# Side-chain replacements in a minibinder against RPABC3

The binder covers a surface of RPABC3 made mostly of β-strands and loops, where an exposed strand edge lies among aromatic, aliphatic and charged side chains. The target is the probable DNA-directed RNA polymerases I, II, and III subunit RPABC3 from Protostomia, and the binder is a 93-residue miniprotein.

Target sequence: MAGIIFDDMFKVKSVDPDGKKFDRVSRYFCDAESFKMELIIDINSQIYPLKQNDKVRLVLATTLREDGLADEGEYDPKAEYPRIKQYEYVMYGKVYRLEDDDTGTDGGKLAAYASFGGLLMRLKGEAINLHGFEVDMNLYLLMKKTDF

Starting binder sequence: SKIAELLGRLGTLEDYKKFSEEEKKALKDFVRYITSTDPKLRDFMLEVLNNEKDEEKFKEMLKHFQGTSLIFMKDGEPVKILSDKEFYENILQ

Here is the predicted structure of the unmutated complex.
């Protein structure tokens, strides 16, 4: 798990509850299987559609290298990337904010916010599960649908 | 799409100041939509676009729209790679 800062299973609870303005992007509201994490994520749904009750594995990593060493943050189509071969959808972006009391919740909760070219993610839950996040860090989002 | 064209023309605050009122409104509407899950980010970006005075904050806002890529994988192989302009042309058509 070198370079992986988050890895959990989520279930899609709702799709675009406030409607869509872009035909090819959907906003998904998901809960972790552990019941400790809430995920809001924008996905290119024309390429990778999800529906209510779908289950997905979400991995957030600082590098595509399996040894965990830093990479340049640019995908080289001529290079081999074993890490991404098991996933279906990969985005590259940046963490732009961490908040510990945005919802008025008691201490111990954090929300991590990332932007993947304007497609936003909010990942919220117990602070212990979000220790790997830092503001201004670059990260990869790796996702695949799962049967279970 | 109109937003992808606007984003491609947008490198500096001076570029934005040259947008028509309709173009500025379209960009502000886009910003409101994509930041709807983060009111603080929305307020930041809208203040930058309404104020039209702070080049450093404008650059900070632009970082959200730069240097990204999307890779769609099938059977262990990349079948679609979208970066920068191609990324926006795809999602905003």
């Amino acid at each position: 798990m070198a370079g992986i800062i988050f890895d959990d299973m989520f279930k899609v609870k709702s799709v675009d509850p406030d409607g869509k303005k872009f035909d090819r992007v959907s906003r998904y509201f998901c809960d972790a299987e552990s019941f400790k994490m809430e995920l809001i994520i924008d996905i290119n749904s024309q390429i990778y559609p999800l529906k209510q009750n779908d289950k997905v594995r979400l991995v957030l990593a600082t590098t595509l290298r399996e040894d965990g060493l830093a990479d340049e943050g640019e995908y080289d189509p001529k290079a081999e990337y074993p890490r991404i071969k098991q996933y279906e959808y990969v985005m590259y972006g940046k963490v732009y904010r961490l908040e510990d009391d945005d919802t008025g919740t008691d201490g111990g909760k954090l929300a991590a916010y990332a932007s993947f070219g304007g497609l936003l993610m909010r990942l919220k839950g117990e602070a212990i599960n979000l220790h790997g996040f830092e503001v201004d860090m670059n990260l990869y989002l790796l996702m695949k649908k799962t049967d279970f | 799409s109109k937003i992808a064209e606007l984003l491609g023309r947008l490198g500096t605050l001076e570029d934005y100041k040259k947008f028509s009122e309709e173009e500025k409104k379209a960009l502000k509407d886009f910003v409101r939509y994509i930041t709807s899950t983060d009111p603080k980010l929305r307020d930041f970006m809208l203040e930058v676009l309404n104020n039209e005075k702070d080049e450093e904050k404008f650059k900070e806002m632009l970082k959200h729209f730069q240097g990204t890529s999307l890779i769609f994988m099938k059977d262990g192989e990349p079948v679609k790679i979208l970066s920068d302009k191609e990324f926006y042309e795809n999602i905003l058509q």

In the starting model, binder strand 1 pairs with the target backbone at E88, V90 and Y92. Binder helices 3 to 6 and their loops cover target F22, R27, Y96 and the turn at G117 and G118. All structures and effects on binding are computed, not measured, and reflect how a structure prediction model judges the interface. Each round alters the best design so far, called the template.

## Round 1: T68->L and M73->H

The prediction for T68->L with M73->H is reduced binding. In the binder loop before strand 1, L68 keeps threonine's contact with target G117 and adds F116. On the strand, H73 retains the backbone hydrogen bond to target E88 and contact with I84, but exchanges packing against Y87 and E88 for K85. Histidine may fit less well than flexible methionine, although either replacement could be responsible. Neither is kept.

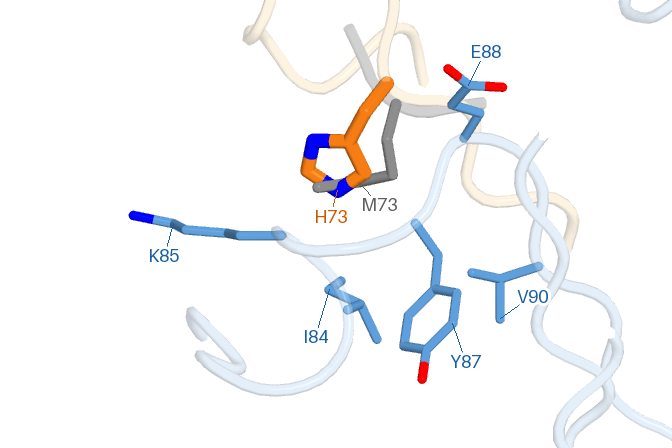
M73->H beside target I84, K85, Y87 and E88, with the old side chain gray, the new one orange and target residues blue. In every panel, a dashed line is a polar contact in that particular model; only those that persist from model to model count as bonds in the text.

## Round 2: T68->E

The T68->E variant's predicted engagement with the target fades. Binder T68 rests against target G117, whereas E68 leaves it and takes over the backbone hydrogen bond to target Y92 from binder S69. Binder H64 also loses a hydrogen bond to target S115. The longer, charged side chain appears to shift how the strand begins its pairing. The starting design remains the template.

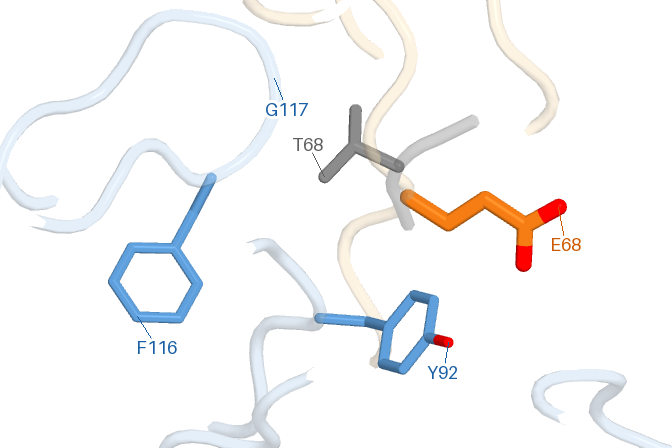
T68->E with target Y92, F116 and G117.

## Round 3: T37->W

When T37->W is modeled, the complex is stabilized. In the binder loop after helix 3, threonine reaches only target R27 and I40. Tryptophan keeps both and extends to Y113, L120, M121 and R122. The gain plausibly comes from covering nonpolar surface, including the aliphatic stems of the arginines. This variant becomes the template.

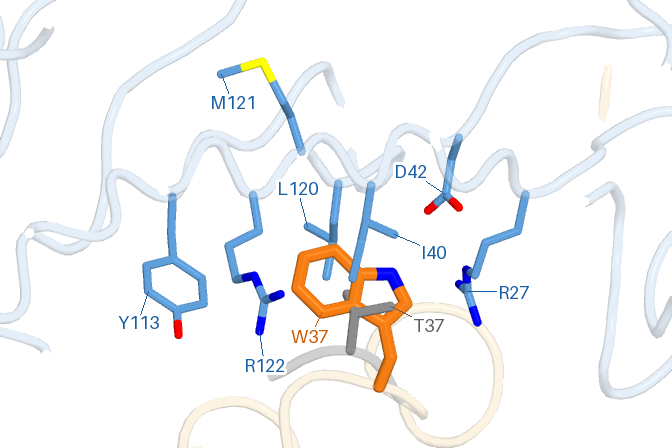
T37->W with target R27, I40, Y113, L120, M121 and R122.

## Round 4: F65->R

Versus the template, F65->R is predicted to bind far worse. Phenylalanine in binder helix 5 lies against target G118, while arginine only grazes G117, and binder I34 loses its own contact with target G118. A glycine turn offers no countercharge to arginine, and removing the ring may also disturb the binder's internal packing. F65 stays.

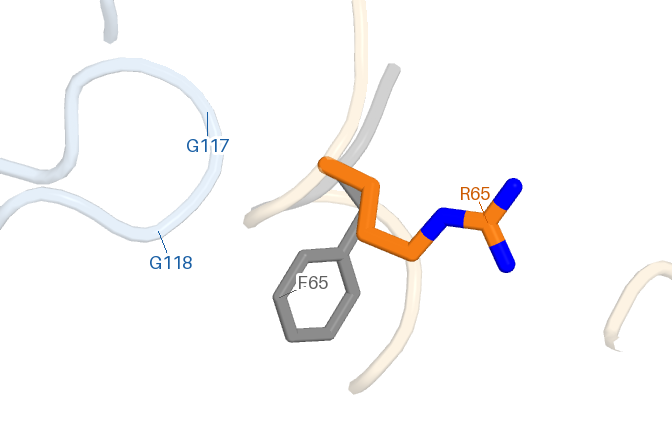
F65->R with target G117 and G118.

## Round 5: D38->P and L41->R

For D38->P with L41->R, the computed result is sharply reduced binding. In the template, binder loop residue D38 hydrogen-bonds to target Y96, forms a salt bridge with R97 and touches Y113. Binder L41, in helix 4, sits against target Y96 and L120.

The variant cannot be placed reliably on the target, so its contacts are unknown. Proline cannot supply aspartate's polar interactions, and arginine may bring positive charge near target R97, but their effects are not separated. Both are discarded.

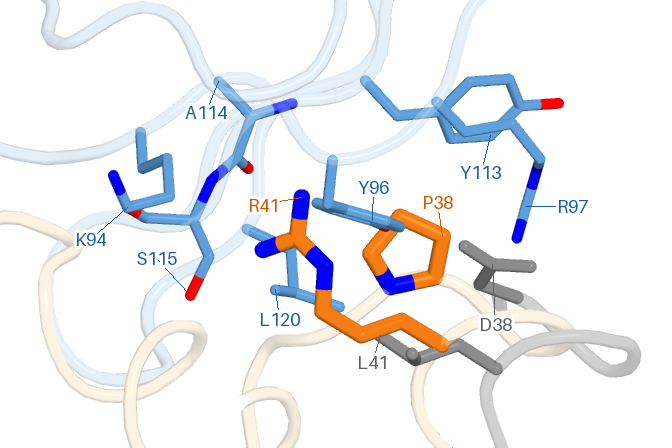
D38->P and L41->R, laid onto the template's pose, with target Y96, R97, Y113 and L120.

## Round 6: G67->N and F72->H

With G67->N and F72->H, predicted engagement intensifies. Binder loop position 67 only brushes target Y92 before and after. On strand 1, H72 keeps phenylalanine's contact with target I47 but gives up Y48. Binder L70 gains contact with target I47, and binder E60 is no longer near the like-charged target D136. These small shifts do not clearly explain the gain or assign it to either replacement. Both enter the template.

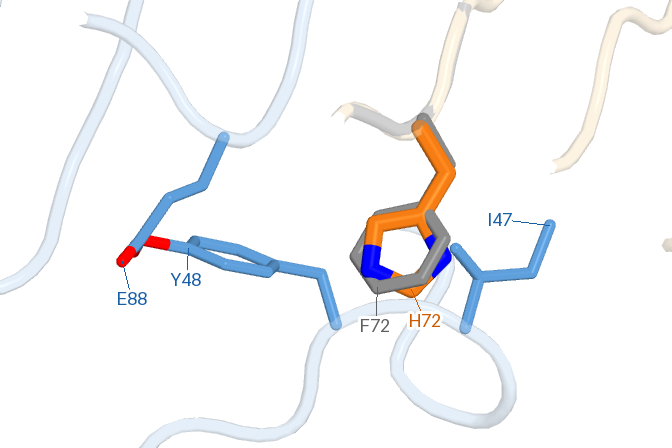
F72->H with target I47, Y48 and E88.

## Round 7: K2->I

Modeling K2->I leaves the stability of the complex essentially unaffected. Neither side chain at this position in binder helix 1 makes a persistent contact with the target, which fits the outcome. A backbone hydrogen bond between binder H64 and target G117 disappears without evident cost. The template keeps K2.

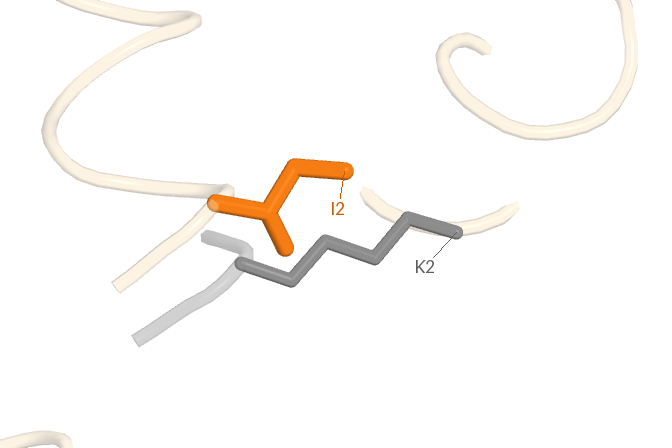
K2->I, with no target residue near enough to be drawn.

## Round 8: Y33->A and S69->M

Compared with the template, Y33->A with S69->M is expected to bind better. In binder helix 3, alanine gives up tyrosine's contact with target K21 but still touches F22. On strand 1, serine offers only a backbone hydrogen bond to target Y92. Methionine preserves that bond and settles against target Y75, Y92 and Y140.

A flexible, sulfur-containing side chain suits such an aromatic cluster, making M69 a plausible contributor, though it is not tested apart from A33. Both are carried forward.

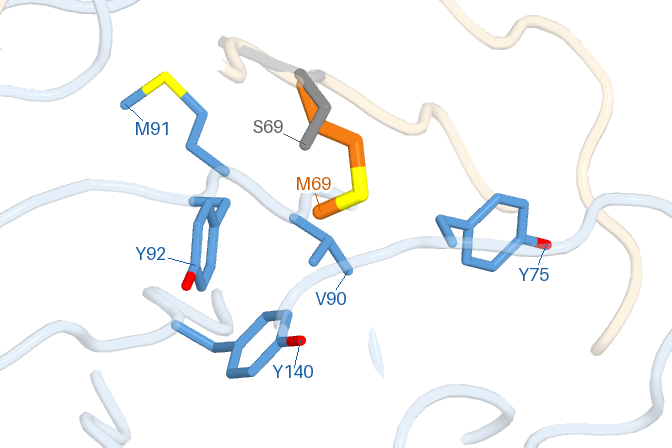
S69->M with target Y75, Y92 and Y140.

## Round 9: L70->V

The prediction for L70->V is little change in binding. On binder strand 1, the shorter valine keeps target Y89 and M91 but no longer reaches N44 or I47. Binder L82 picks up target I47, and hydrogen bonds rearrange elsewhere, which may offset the loss. L70 is retained.

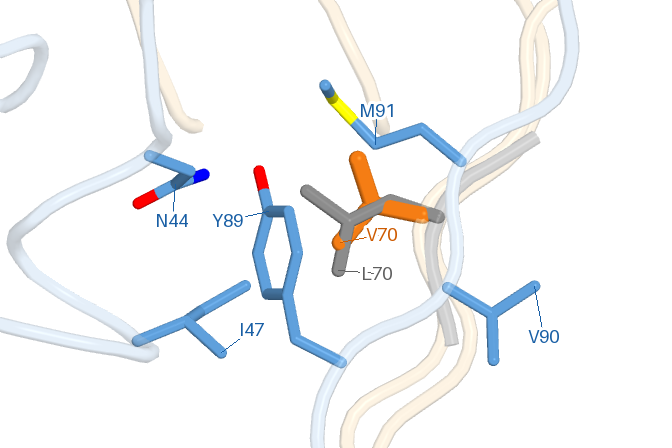
L70->V with target N44, I47, Y89 and M91.

## Round 10: N90->K and L92->F

With N90->K and L92->F, both in binder helix 6, modeled engagement remains steady. K90 keeps the backbone hydrogen bond to target R24 but loses asparagine's bond to N44. F92 extends leucine's contact with target F22 to V25, G118 and L119. Meanwhile, binder I34 and H64 lose interactions with target G118, so the larger ring may simply substitute for existing contacts. The template is unchanged.

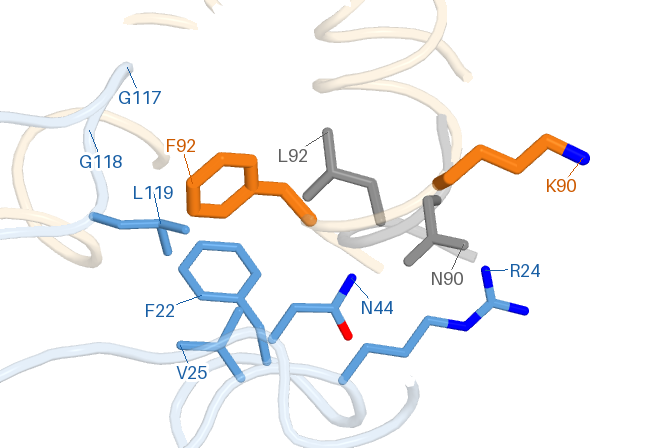
N90->K and L92->F with target F22, R24, V25, N44, G118 and L119.

## Round 11: F65->Y and G76->Y

When F65->Y and G76->Y are modeled together, the complex is strongly destabilized. Binder F65 only skims target G117 and G118 in this template, and Y65 skims G117 alone. Binder loop position 76 goes from grazing target K85 to lying against K85 and Q86, while binder L70 loses target M91.

The contacts do not account for so large a drop. The added hydroxyl at 65 may be poorly accommodated, or the loop may need glycine's flexibility. Neither replacement is kept.

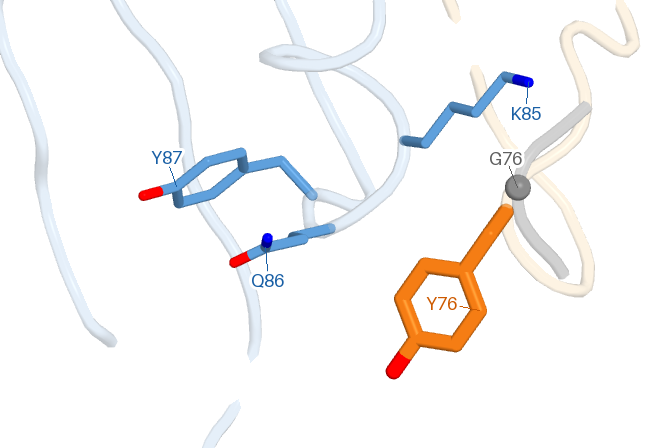
G76->Y with target K85, Q86 and Y87.

## Round 12: W37->H and N67->P

Against the template, W37->H with N67->P is predicted to bind worse. H37 touches target R27 and F29, abandoning tryptophan's contacts with I40, Y113, L120, M121 and R122. P67 makes firmer contact with target Y92, but neighboring binder T68 leaves target G117. A more polar ring at 37 probably uncovers the hydrophobic patch, and proline may also constrain its loop unfavorably. W37 and N67 stay.

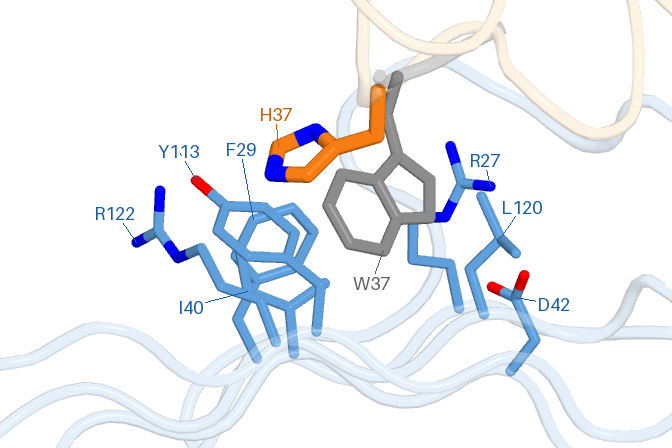
W37->H with target R27, F29, I40, Y113 and L120.

## Round 13: M69->W

The computed effect of M69->W on binding is negligible. Tryptophan on binder strand 1 keeps the backbone pairing and methionine's contacts with target Y75, Y92 and Y140. It adds target V90 and a hydrogen bond to the backbone of G73, while binder I71 loses its packing against target V90. The tyrosine cluster seems to accept either hydrophobic side chain without rewarding extra bulk. M69 remains.

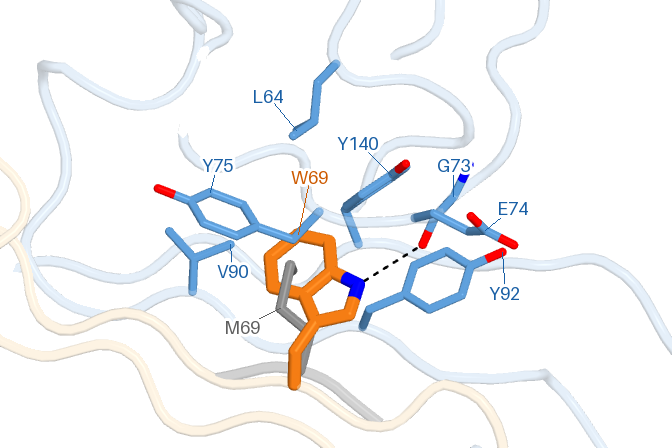
M69->W with target G73, Y75, V90, Y92 and Y140.

## Round 14: I34->S and L41->Q

With I34->S and L41->Q, engagement is expected to hold steady. In binder helix 3, S34 still touches target F22 and replaces isoleucine's packing against G118 with a hydrogen bond to its backbone. In helix 4, Q41 keeps target Y96 but loses L120. The new bond may compensate for reduced nonpolar contact. Leucine at 41 thus appears dispensable in this pairing, but neither replacement is adopted.

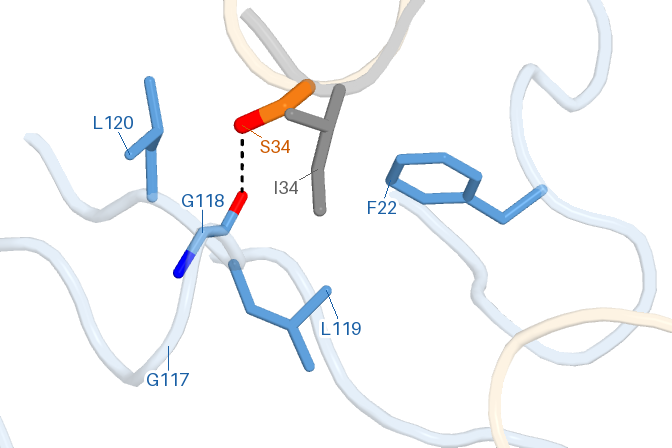
I34->S with target F22, G118, L119 and L120.

## Round 15: N90->H

Modeling N90->H leaves the complex about as stable as before. Histidine in binder helix 6 preserves asparagine's hydrogen bonds to target R24 and N44 and adds packing against R24, Q46 and I47. Elsewhere, binder S36 loses its hydrogen bond to target R27. The added contacts bring no evident net benefit, and N90 stays.

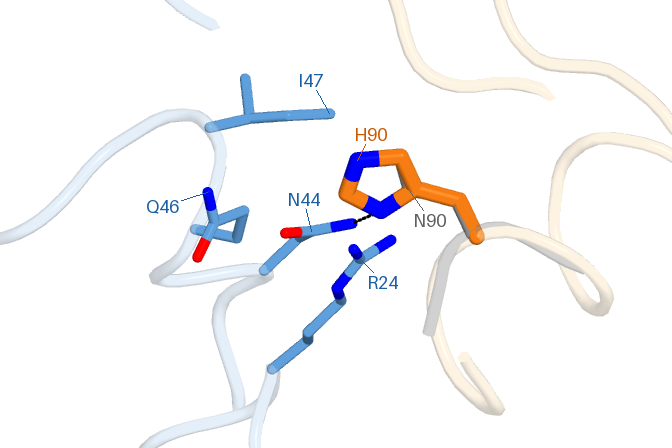
N90->H with target R24, N44, Q46 and I47.

## Round 16: W37->L and N90->S

Versus the template, W37->L with N90->S is predicted to bind about equally well. Of tryptophan's target contacts, L37 retains only I40 and L120. Binder S90 still hydrogen-bonds to target N44, while the backbone bond to target R24 passes to binder E89. Alongside the threonine and histidine variants, this suggests that nonpolar coverage matters more than size at position 37, although S90 could mask a cost. The template stands.

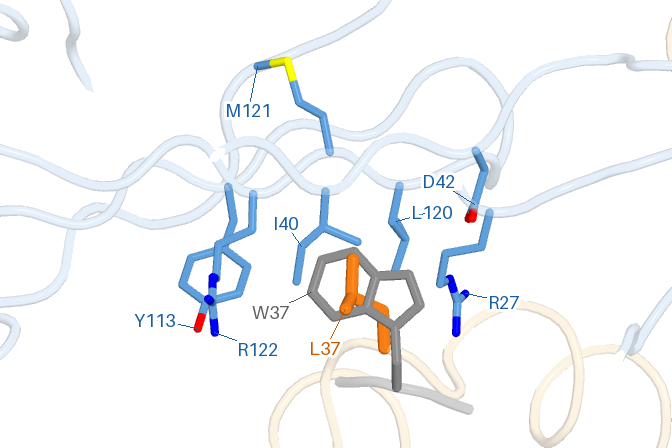
W37->L with target R27, I40, Y113, L120 and R122.

## The design with Y33->A, T37->W, G67->N, S69->M and F72->H

The best design overall is the template from round 8, which also carries the replacements of rounds 3 and 6. It is predicted to bind far better than the starting design, and its interface is modeled with confidence.

Final binder sequence: SKIAELLGRLGTLEDYKKFSEEEKKALKDFVRAITSWDPKLRDFMLEVLNNEKDEEKFKEMLKHFQNTMLIHMKDGEPVKILSDKEFYENILQ

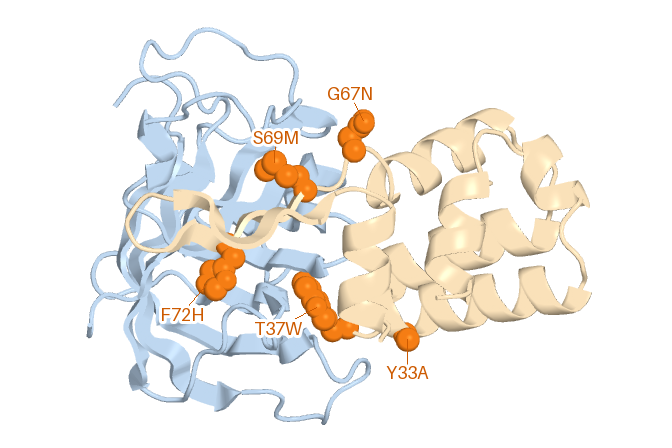
The final complex, with the target pale blue, the binder pale orange and side chains that differ from the start as orange spheres.

## What the predictions favor against RPABC3

The predictions favor a binder strand whose positions 69, 71 and 73 pair with the backbone of target Y92, V90 and E88, supported by well-placed hydrophobic side chains. The clearest case is binder position 37, where tryptophan, or apparently leucine, covers target I40 and L120. At binder position 69, methionine or tryptophan suits target Y75, Y92 and Y140. The best design also retains polar links from binder D38 to target Y96 and R97, from binder K40 to target E99, and from binder H64 to target S115, although none is tested alone.

Near the target's glycine turn, the models favor keeping binder F65 and T68, and disfavor arginine at 65 and glutamate at 68. Paired replacements also argue against binder P38 with R41, Y65 with Y76, H37 with P67, and L68 with H73. Binder position 90 accepts several polar side chains, and position 70 accepts leucine or valine. Once the hydrophobic patches are covered, further bulk at binder positions 69, 90 or 92 adds contacts without improving predicted binding.